Target, an HTH araC/xylS-type domain-containing protein from unclassified Ignavibacteriota (possibly one domain of it): METVENIYHSDMKNDDICVNLYDKDLLEKFILCLLKDIKYSRSVKYYAEILAVSTKKLNYITKKYFGKTAKVYIEERIIENSKKLLSDTPYTVKQISYSMGFTDPTNFNKFFKKHTYITPLMFRQQFIKEHFNHI
Starting binder, a 91-residue minibinder: EEEEEEGFDFKEAFEELMESPDKLEKLEALLKKLKKKGKKKPKVLRRFRYMVLYVYSVEEEQGGSEESLERLRKIHDYVMKEIKEAEKEEQ

Predicted starting complex, target first:
Amino acid sequence: METVENIYHSDMKNDDICVNLYDKDLLEKFILCLLKDIKYSRSVKYYAEILAVSTKKLNYITKKYFGKTAKVYIEERIIENSKKLLSDTPYTVKQISYSMGFTDPTNFNKFFKKHTYITPLMFRQQFIKEHFNHI
Amino acid sequence: EEEEEEGFDFKEAFEELMESPDKLEKLEALLKKLKKKGKKKPKVLRRFRYMVLYVYSVEEEQGGSEESLERLRKIHDYVMKEIKEAEKEEQ
């Protein structure tokens, strides 16, 4: 199970970056918000409003500390959640796409391939083959 | 006590499944064999779960019918229930 602390440390651009307590609190709350309810259909503005900050502020801190815009960061979190669903459930790629907030499964397939360079089904098959013997 | 995993080569069974032209039928035959045995170790059930997930992915890629996918979902649900019960009994 991923924790806020694990995700925060994994996603920091540089371990040597000094983070003030306000920025750290905001980043951790952003990660927590994504862990609870991440959807492709939700905008950066949606998450900024939950966090009571402007989109400009949210983008500033994600760029400063994670090296990427809030939108790119959200997209990467969606990819990580999709990988978990592909690995651990027998749901169709179509069902997974809807759960991640895509209205059109073909857009999910393009999105996933753009970020991972393989299709969701290829990812599922590779994962199963690699992990079968770990038991 | 379960000795079937020592006399049953799961790697070989998975390889046969991967090469089978009738993967769903093969998986269902393995399920029947699994059901005939008494209580099962969680390890055996988890390996079978991976076989179910593999066949599911192949059926999805080949444009398998909703009926075939639903059959696989039911098999997966059964195996998850058995894993849960087997782990509970070990506590």

Everything below, structures and outcomes alike, is computed rather than measured: a model judges how well each binder holds the target, and no experiment stands behind it.

### Step 1: Glu85Lys

For binding to the target, Glu85Lys is predicted to be neutral, so the starting design remains the parent. Residue 85 sits on the binder's helix 4, and neither the glutamate nor the lysine makes a steady contact with the target. Some contacts shift elsewhere: binder Tyr54 moves from target Ile128 to Gln125, for example, while binder Phe14 picks up Ile128. The likely reason for the flat result is that the reversed charge has no close partner on the target.

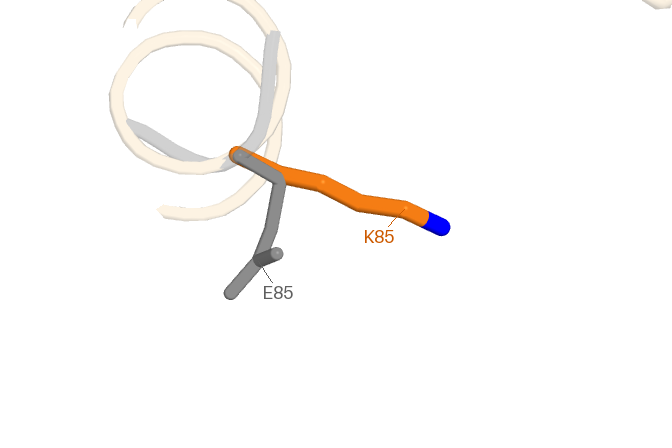
Close-up of Glu85Lys, with the old binder laid onto the new pose, the old side chain gray and the new one orange; no target residue (these are blue elsewhere) is close enough to be drawn. Dashes in these pictures mark polar contacts in a single prediction; only those that persist from model to model count as bonds in the text.

### Step 2: Tyr54Ala

The Tyr54Ala variant of the binder is predicted to lose affinity, and the parent stays as it was. Tyr54 is on helix 3, where its ring rests against target Ile128. With alanine there, the model can't place the residue reliably against the target, so there are no new contacts to read. Alanine keeps only a methyl group, and the loss of the large aromatic side chain probably leaves Ile128 poorly covered.

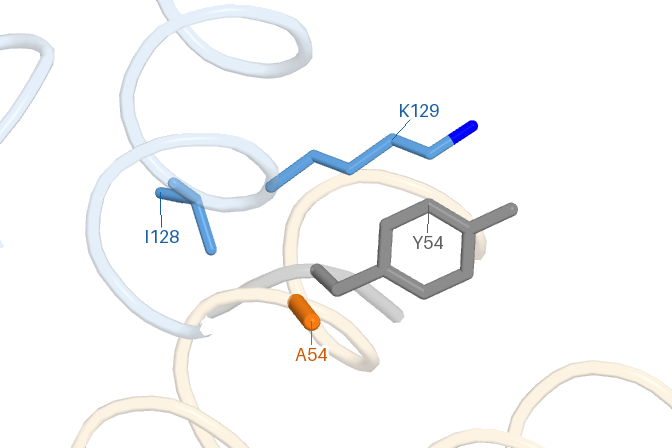
Close-up of Tyr54Ala, with target residues Ile128 and Lys129 drawn.

### Step 3: Tyr50Val and Leu69Met

When Tyr50Val and Leu69Met are introduced together, the complex with the target is predicted to be much weaker. The parent is kept. Tyr50, on helix 3, packs against four target residues: Ile128, His131, Phe132 and Ile135. Leu69, on helix 4, only grazes Thr92. Neither new residue gets a dependable position in the model. Valine is nonpolar but much smaller than tyrosine and has no ring, which may leave that broad contact unfilled. Still, the two replacements arrive together, so the drop can't be pinned on position 50 alone.

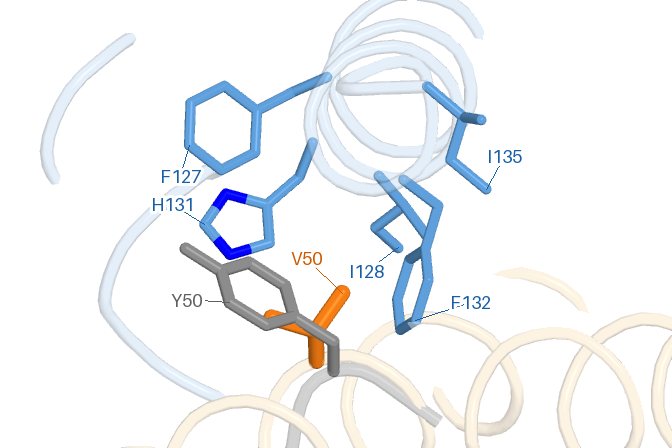
Close-up of Tyr50Val, with target residues Phe127, Ile128, His131, Phe132 and Ile135 drawn.

### Step 4: Arg46Gln, Leu53Ile, Tyr56Trp and Glu61Arg

Carrying Arg46Gln, Leu53Ile, Tyr56Trp and Glu61Arg, the complex with the target appears far less stable than the parent in the model, and the parent carries on unchanged. All four positions are on helix 3. In the parent, Arg46 has a slight contact with target Ile135, and Leu53 packs on Pro90 and Ile128. Tyr56 lies against Pro90, Tyr91 and Thr92 and hydrogen-bonds to the backbone of Pro90. Glu61 packs on Leu121 and hydrogen-bonds to Gln125.

None of the four replacements is placed with confidence. Tryptophan's extra bulk at position 56 is one possible problem, but nothing here separates it from the other three changes.

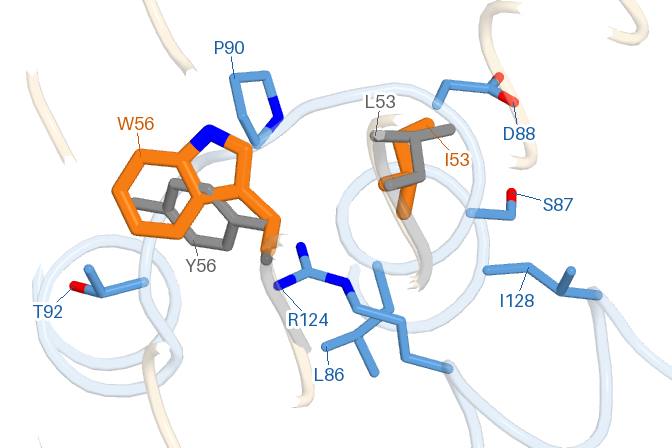
Close-up of Leu53Ile and Tyr56Trp, with target residues Leu86, Ser87, Asp88, Pro90, Thr92, Arg124 and Ile128 drawn.

### Step 5: Arg47Asn

Bearing the Arg47Asn substitution, the binder is predicted to bind the target more strongly, and this design becomes the new parent. Arg47, on helix 3, packs on target Ile135 and hydrogen-bonds to its backbone. Asn47 does something different: it hydrogen-bonds to His131 and packs on Phe132. Around it, Tyr50 gives up Ile135, Phe14 gains Ile128 and Tyr54 gains Gln125. A plausible reading is that a short, uncharged polar side chain suits the spot beside His131 and Phe132 better than a long, positively charged one.

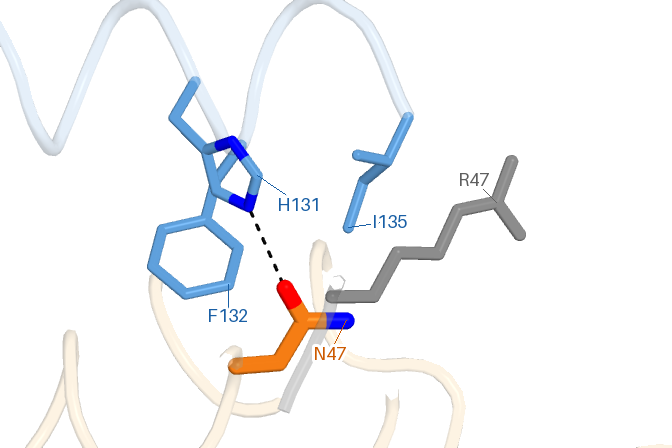
Close-up of Arg47Asn, with target residues His131, Phe132 and Ile135 drawn.

### Step 6: Glu3Lys

Change: Glu3Lys. Predicted effect on the binder's hold on the target: neither tighter nor looser. The Asn47 design remains the parent. Residue 3 is in the loop at the start of the chain, and it has no steady target contact as glutamate or as lysine. As at position 85, a swapped charge seems to matter little when nothing on the target is near enough to feel it strongly.

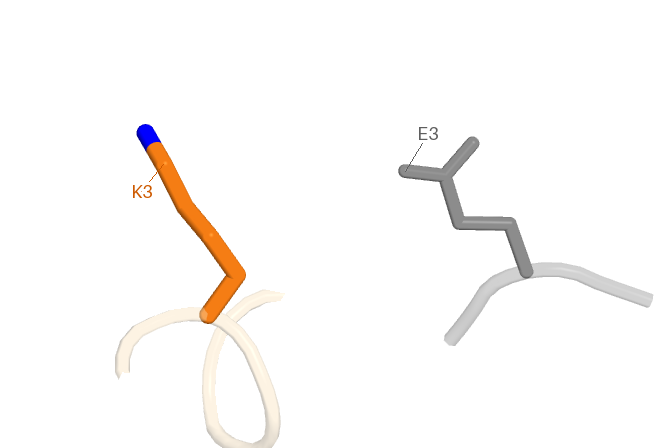
Close-up of Glu3Lys, with the old binder laid onto the new pose and no target residue close enough to be drawn.

### Step 7: Arg49Val and Leu53Ser

For binding to the target, the pair Arg49Val and Leu53Ser is predicted to be detrimental, and the parent holds its place. Both residues are on helix 3. Arg49 packs on target Pro90, and Val49 still does. Leu53 has light contacts with Thr89, Pro90, Arg124 and Ile128; Ser53 keeps only faint ones with Pro90 and Arg124. Serine is smaller and more polar than leucine, so it probably offers less to nonpolar Pro90 and Ile128. The share owed to losing Arg49's charge remains unknown.

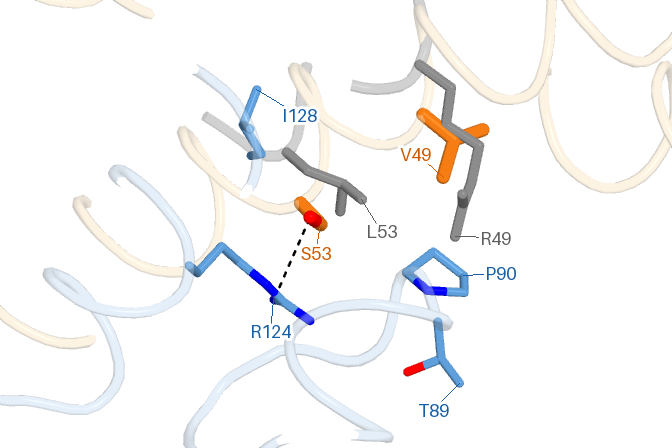
Close-up of Leu53Ser and Arg49Val, with target residues Thr89, Pro90, Arg124 and Ile128 drawn.

### Step 8: Lys11Leu, Arg49Lys, Leu53Val and Ser57Val

The variant with Lys11Leu, Arg49Lys, Leu53Val and Ser57Val is predicted to lose a great deal of affinity, so the parent is retained. Leu11, on helix 1, actually packs on target Phe132 and Asn133, which Lys11 only brushes. On helix 3, Lys49 loses Arg49's contact with Pro90, while Val53 packs on Pro90. Ser57 hydrogen-bonds to Gln125 and packs on it and Leu121; Val57 packs on Thr92 and Leu121 instead.

Valine has no polar group to replace serine's hydrogen bond, which may be part of the cost. The contacts as a whole don't account for so large a drop, and the four changes can't be untangled.

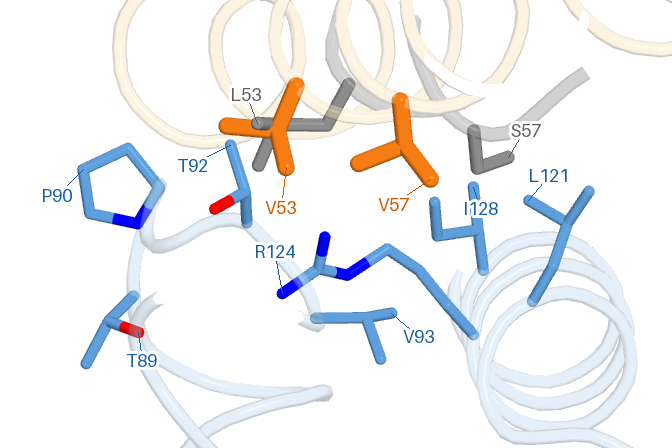
Close-up of Ser57Val and Leu53Val, with target residues Thr89, Pro90, Thr92, Val93, Leu121, Arg124 and Ile128 drawn.

### Step 9: Met51Tyr and Leu53Met

When Met51Tyr and Leu53Met are introduced, the complex with the target is predicted to be weaker, and the parent stands. This one is awkward to explain. Both positions are on helix 3. Tyr51 packs on target Phe132 just as Met51 does, and Met53 makes firmer contact with Thr89, Pro90 and Arg124 than Leu53, though it gives up a light touch on Ile128. Arg49 gains a hydrogen bond to the backbone of Asp88, while Ser57 loses its hydrogen bond to Gln125. The contacts show a mixed trade and no clear culprit.

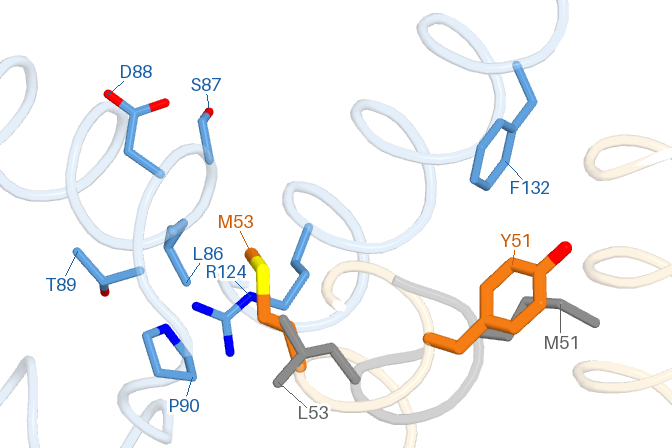
Close-up of Leu53Met and Met51Tyr, with target residues Leu86, Ser87, Asp88, Thr89, Pro90, Arg124 and Phe132 drawn.

### Step 10: Gly38Pro

Carrying Gly38Pro, the complex with the target appears as stable as the parent in the model, and the parent doesn't change. Position 38 is in the loop between helices 2 and 3, with no steady target contact before or after. Arg49 does lose its packing on target Pro90, apparently without a net penalty. The simplest inference is that this loop is too far from the target to affect binding directly.

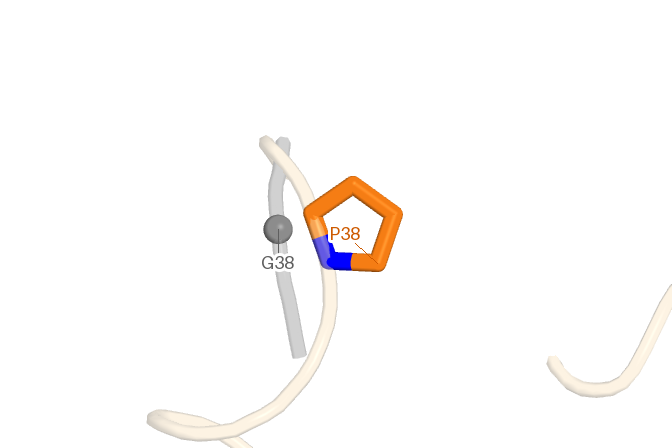
Close-up of Gly38Pro, with no target residue close enough to be drawn.

### Step 11: Lys36Gly

Bearing the Lys36Gly substitution, the binder is predicted to bind the target with unchanged strength. The parent is still the Asn47 design. Lys36 is on helix 2 and makes no steady contact with the target; Gly36 makes none either. Removing the whole charged side chain costs nothing noticeable here, presumably because the target never used it.

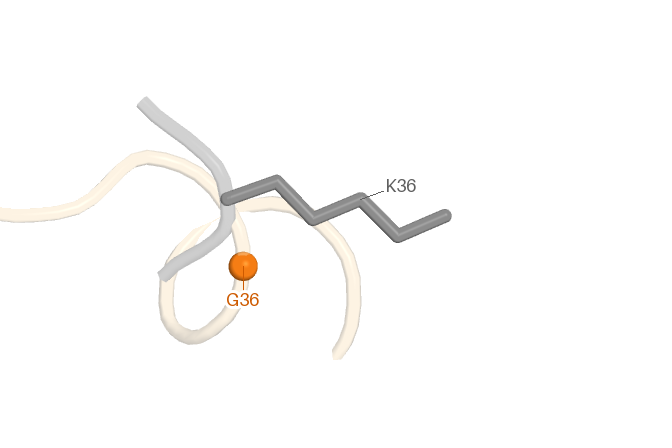
Close-up of Lys36Gly, with no target residue close enough to be drawn.

### Step 12: Lys11Arg

Change: Lys11Arg. Predicted effect on the binder's hold on the target: neither tighter nor looser, and the parent remains in place. Lys11, on helix 1, lightly touches target Phe132, Asn133 and Ile135. Arg11 hydrogen-bonds to the backbone of Asn133 instead. Both side chains are long and positively charged, so the replacement is a conservative one, and the new hydrogen bond doesn't seem to add much overall.

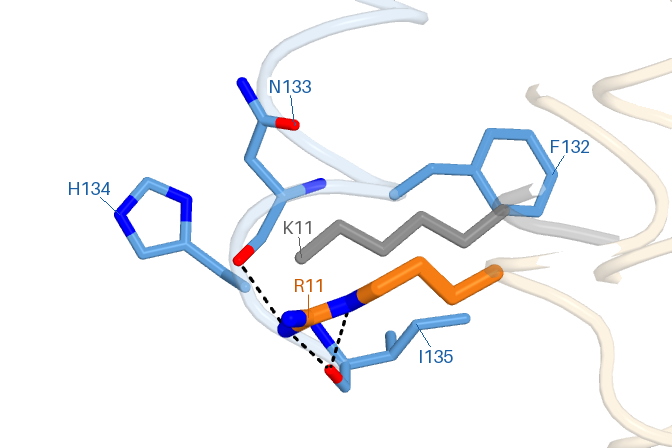
Close-up of Lys11Arg, with target residues Phe132, Asn133, His134 and Ile135 drawn.

### Step 13: Phe10Pro

For binding to the target, Phe10Pro is predicted to be neutral, leaving the parent as it is. Phe10, on helix 1, packs on target Phe132. Pro10 packs on Ile135 instead. One nonpolar contact replaces another, which may be why the balance is even. Whatever the cause, the aromatic ring at position 10 doesn't look essential.

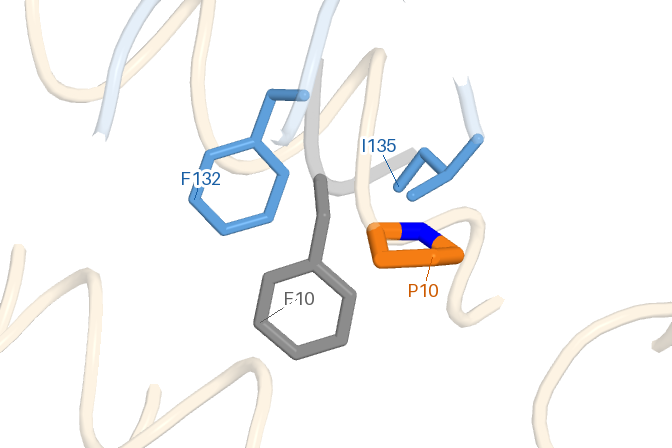
Close-up of Phe10Pro, with target residues Phe132 and Ile135 drawn.

### Step 14: Asn47Tyr, Tyr50Lys, Met51Leu and Leu53Gln

The variant with Asn47Tyr, Tyr50Lys, Met51Leu and Leu53Gln is predicted to lose affinity by a wide margin, and the parent is kept. All four positions lie on helix 3. Asn47 hydrogen-bonds to target His131 and packs on Phe132; Tyr50 covers Phe127, Ile128, His131 and Phe132; Met51 packs on Phe132; and Leu53 makes its light contacts around Pro90 and Ile128. The model can't settle any of the new side chains. Lysine puts a charge where an aromatic ring met mostly nonpolar residues, a likely contributor, but only one change among four.

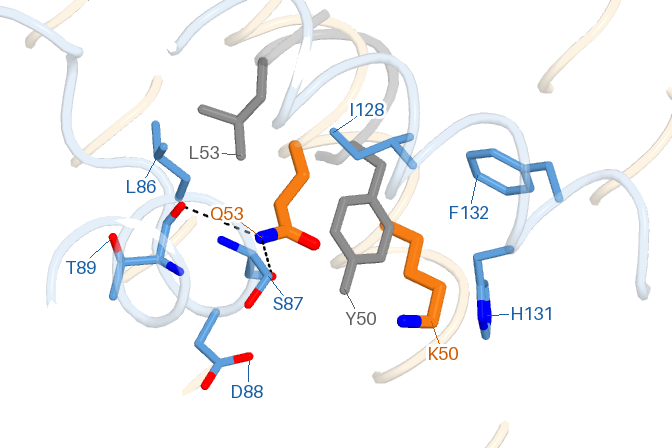
Close-up of Tyr50Lys and Leu53Gln, with target residues Leu86, Ser87, Asp88, Thr89, Ile128, His131 and Phe132 drawn.

### Step 15: Met18Ser, Met51Arg, Tyr54Gln and His76Tyr

When Met18Ser, Met51Arg, Tyr54Gln and His76Tyr are introduced, the complex with the target is predicted to be far weaker, so the parent survives again. Met18, on helix 1, packs on target Lys129. On helix 3, Met51 packs on Phe132, and Tyr54 on Gln125, Ile128 and Lys129. His76, on helix 4, packs on Pro90. The replacements have no trustworthy placement. Three of them swap a largely nonpolar side chain for a polar or charged one, which probably suits these contacts poorly, though the individual effects stay hidden.

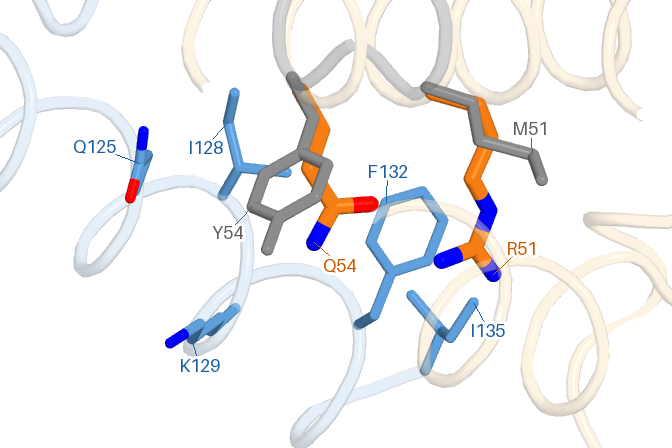
Close-up of Tyr54Gln and Met51Arg, with the variant laid onto the earlier design's pose and target residues Gln125, Ile128, Lys129, Phe132 and Ile135 drawn.

### Step 16: Lys36Ala and Tyr56Phe

Carrying Lys36Ala and Tyr56Phe, the complex with the target appears far more stable than the parent in the model, and this design takes over as the parent. Position 36, on helix 2, has no steady target contact in either form. Tyr56, on helix 3, packs on target Thr92 in the old parent; Phe56 packs on Pro90, Tyr91 and Thr92. Nearby, Arg49 trades Pro90 for Asp88, including a hydrogen bond to its backbone.

Phenylalanine is tyrosine without the hydroxyl, and the less polar ring may suit this surface better. Since Lys36Gly alone is neutral, the evidence leans toward position 56, but Tyr56Phe is never seen by itself.

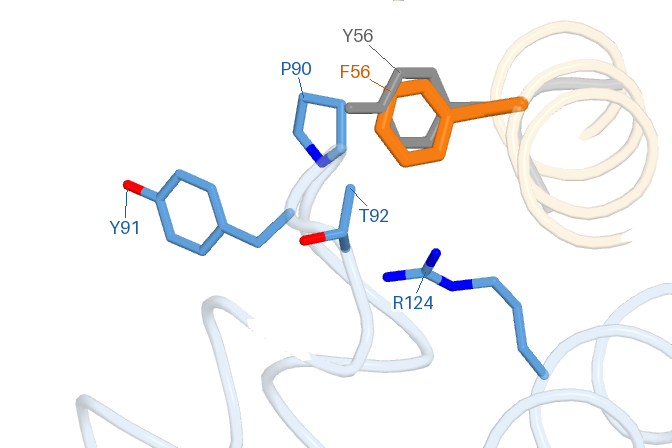
Close-up of Tyr56Phe, with the old binder laid onto the new pose and target residues Pro90, Tyr91, Thr92 and Arg124 drawn.

### Step 17: Glu4Asn

Bearing the Glu4Asn substitution, the binder is predicted to bind the target with unchanged strength, and the Phe56 design stays the parent. Residue 4 is in the same starting loop as residue 3. Neither glutamate nor asparagine reaches the target steadily, so losing the negative charge likely has little to act on.

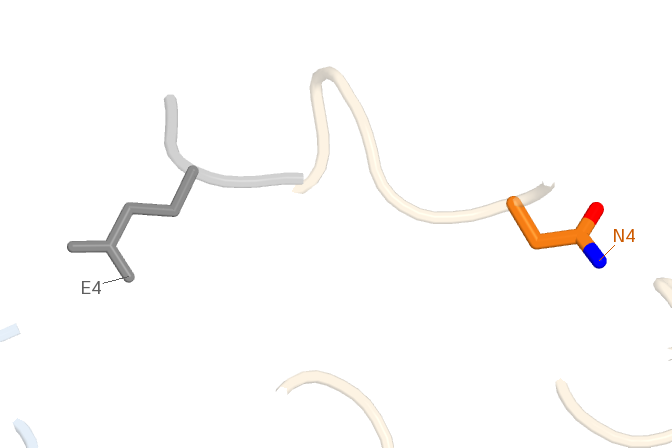
Close-up of Glu4Asn, with the old binder laid onto the new pose and no target residue close enough to be drawn.

### Step 18: Phe10Ala, Asp77Ala, Met80Ser and Lys88Ala

Change: Phe10Ala, Asp77Ala, Met80Ser and Lys88Ala. Predicted effect on the binder's hold on the target: tighter, and this becomes the parent. Phe10, on helix 1, packs on target Phe132, whereas Ala10 only skims Phe132 and Ile135. The other three positions are on helix 4 and have no steady target contact before or after. Arg49 also loses its contacts with Asp88. On paper the interface has shrunk, so the contacts don't explain the gain, and no single replacement can claim it.

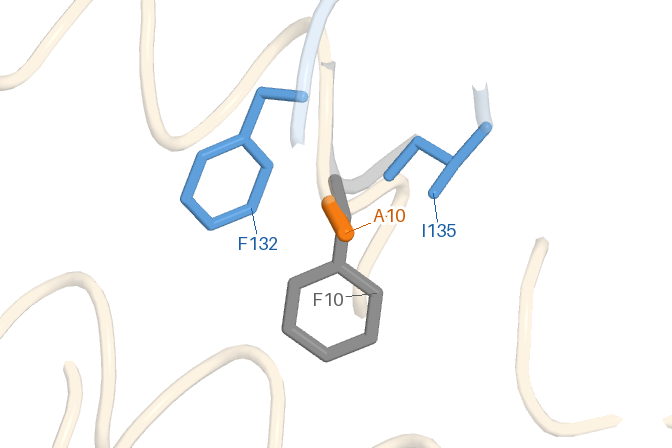
Close-up of Phe10Ala, with target residues Phe132 and Ile135 drawn.

### Step 19: Ala10Gly

For binding to the target, Ala10Gly is predicted to be detrimental, and the parent with Ala10 is kept. Ala10 lightly touches target Phe132 and Ile135; Gly10 keeps only the Phe132 touch. Binder Asn47 also loses its hydrogen bond to His131. Glycine has no side chain beyond a hydrogen, so even alanine's small nonpolar contact is reduced, which may account for some of the loss.

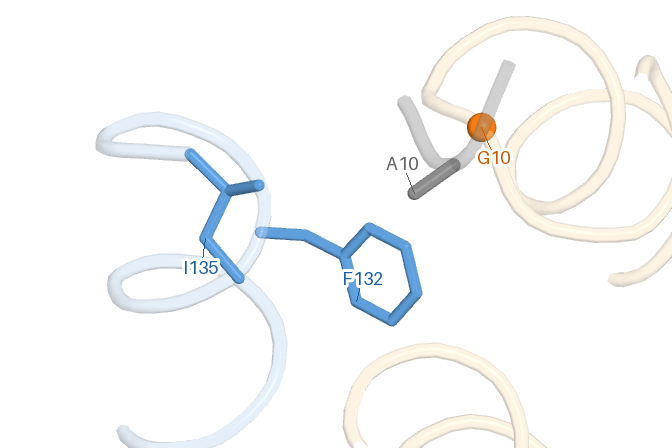
Close-up of Ala10Gly, with target residues Phe132 and Ile135 drawn.

### Where this ends up

The best design overall is the one from step 18, predicted to bind far better than the starting binder: EEEEEEGFDAKEAFEELMESPDKLEKLEALLKKLKAKGKKKPKVLRNFRYMVLYVFSVEEEQGGSEESLERLRKIHAYVSKEIKEAEAEEQ

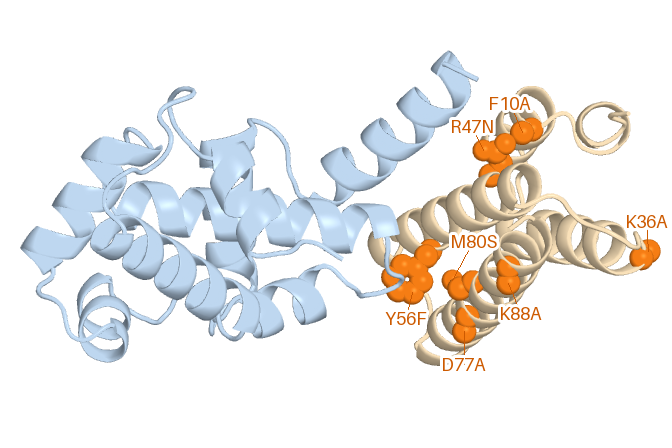
The whole final complex, with the target pale blue, the binder pale orange, and the side chains that differ from the start shown as orange spheres.

### What this target wants from a binder

The predictions favor a binder whose helix 3 carries most of the interface. Tyr50 and Tyr54 cover the target's Ile128 region, with Tyr50 also reaching Phe127, His131 and Phe132. Large aromatic side chains look right at both. Tyr54Ala alone is worse, while the evidence at position 50 comes only from combined changes. Met51 on Phe132 and Leu53 near Ile128 are best left nonpolar and unchanged, again with the caveat that every replacement there had company.

Position 47 favors a small polar residue: asparagine beats arginine on its own, and it meets His131 and Phe132. Position 56 favors phenylalanine against Pro90, Tyr91 and Thr92, probably rather than certainly. Ser57, Glu60 and Glu61 supply polar contacts with Gln125, Arg124 and the backbone of Val93, and are sensible to keep, though no step isolates them.

Helix 1 is more forgiving. Position 10 tolerates phenylalanine, proline or alanine, but not glycine, and position 11 accepts lysine or arginine. Residues 3, 4, 36, 38 and 85 make no steady contact, and single changes there are neutral.

What the predictions advise against is stripping aromatic bulk from helix 3, placing charge against the Ile128 and Phe132 surface, or altering several contact residues at once.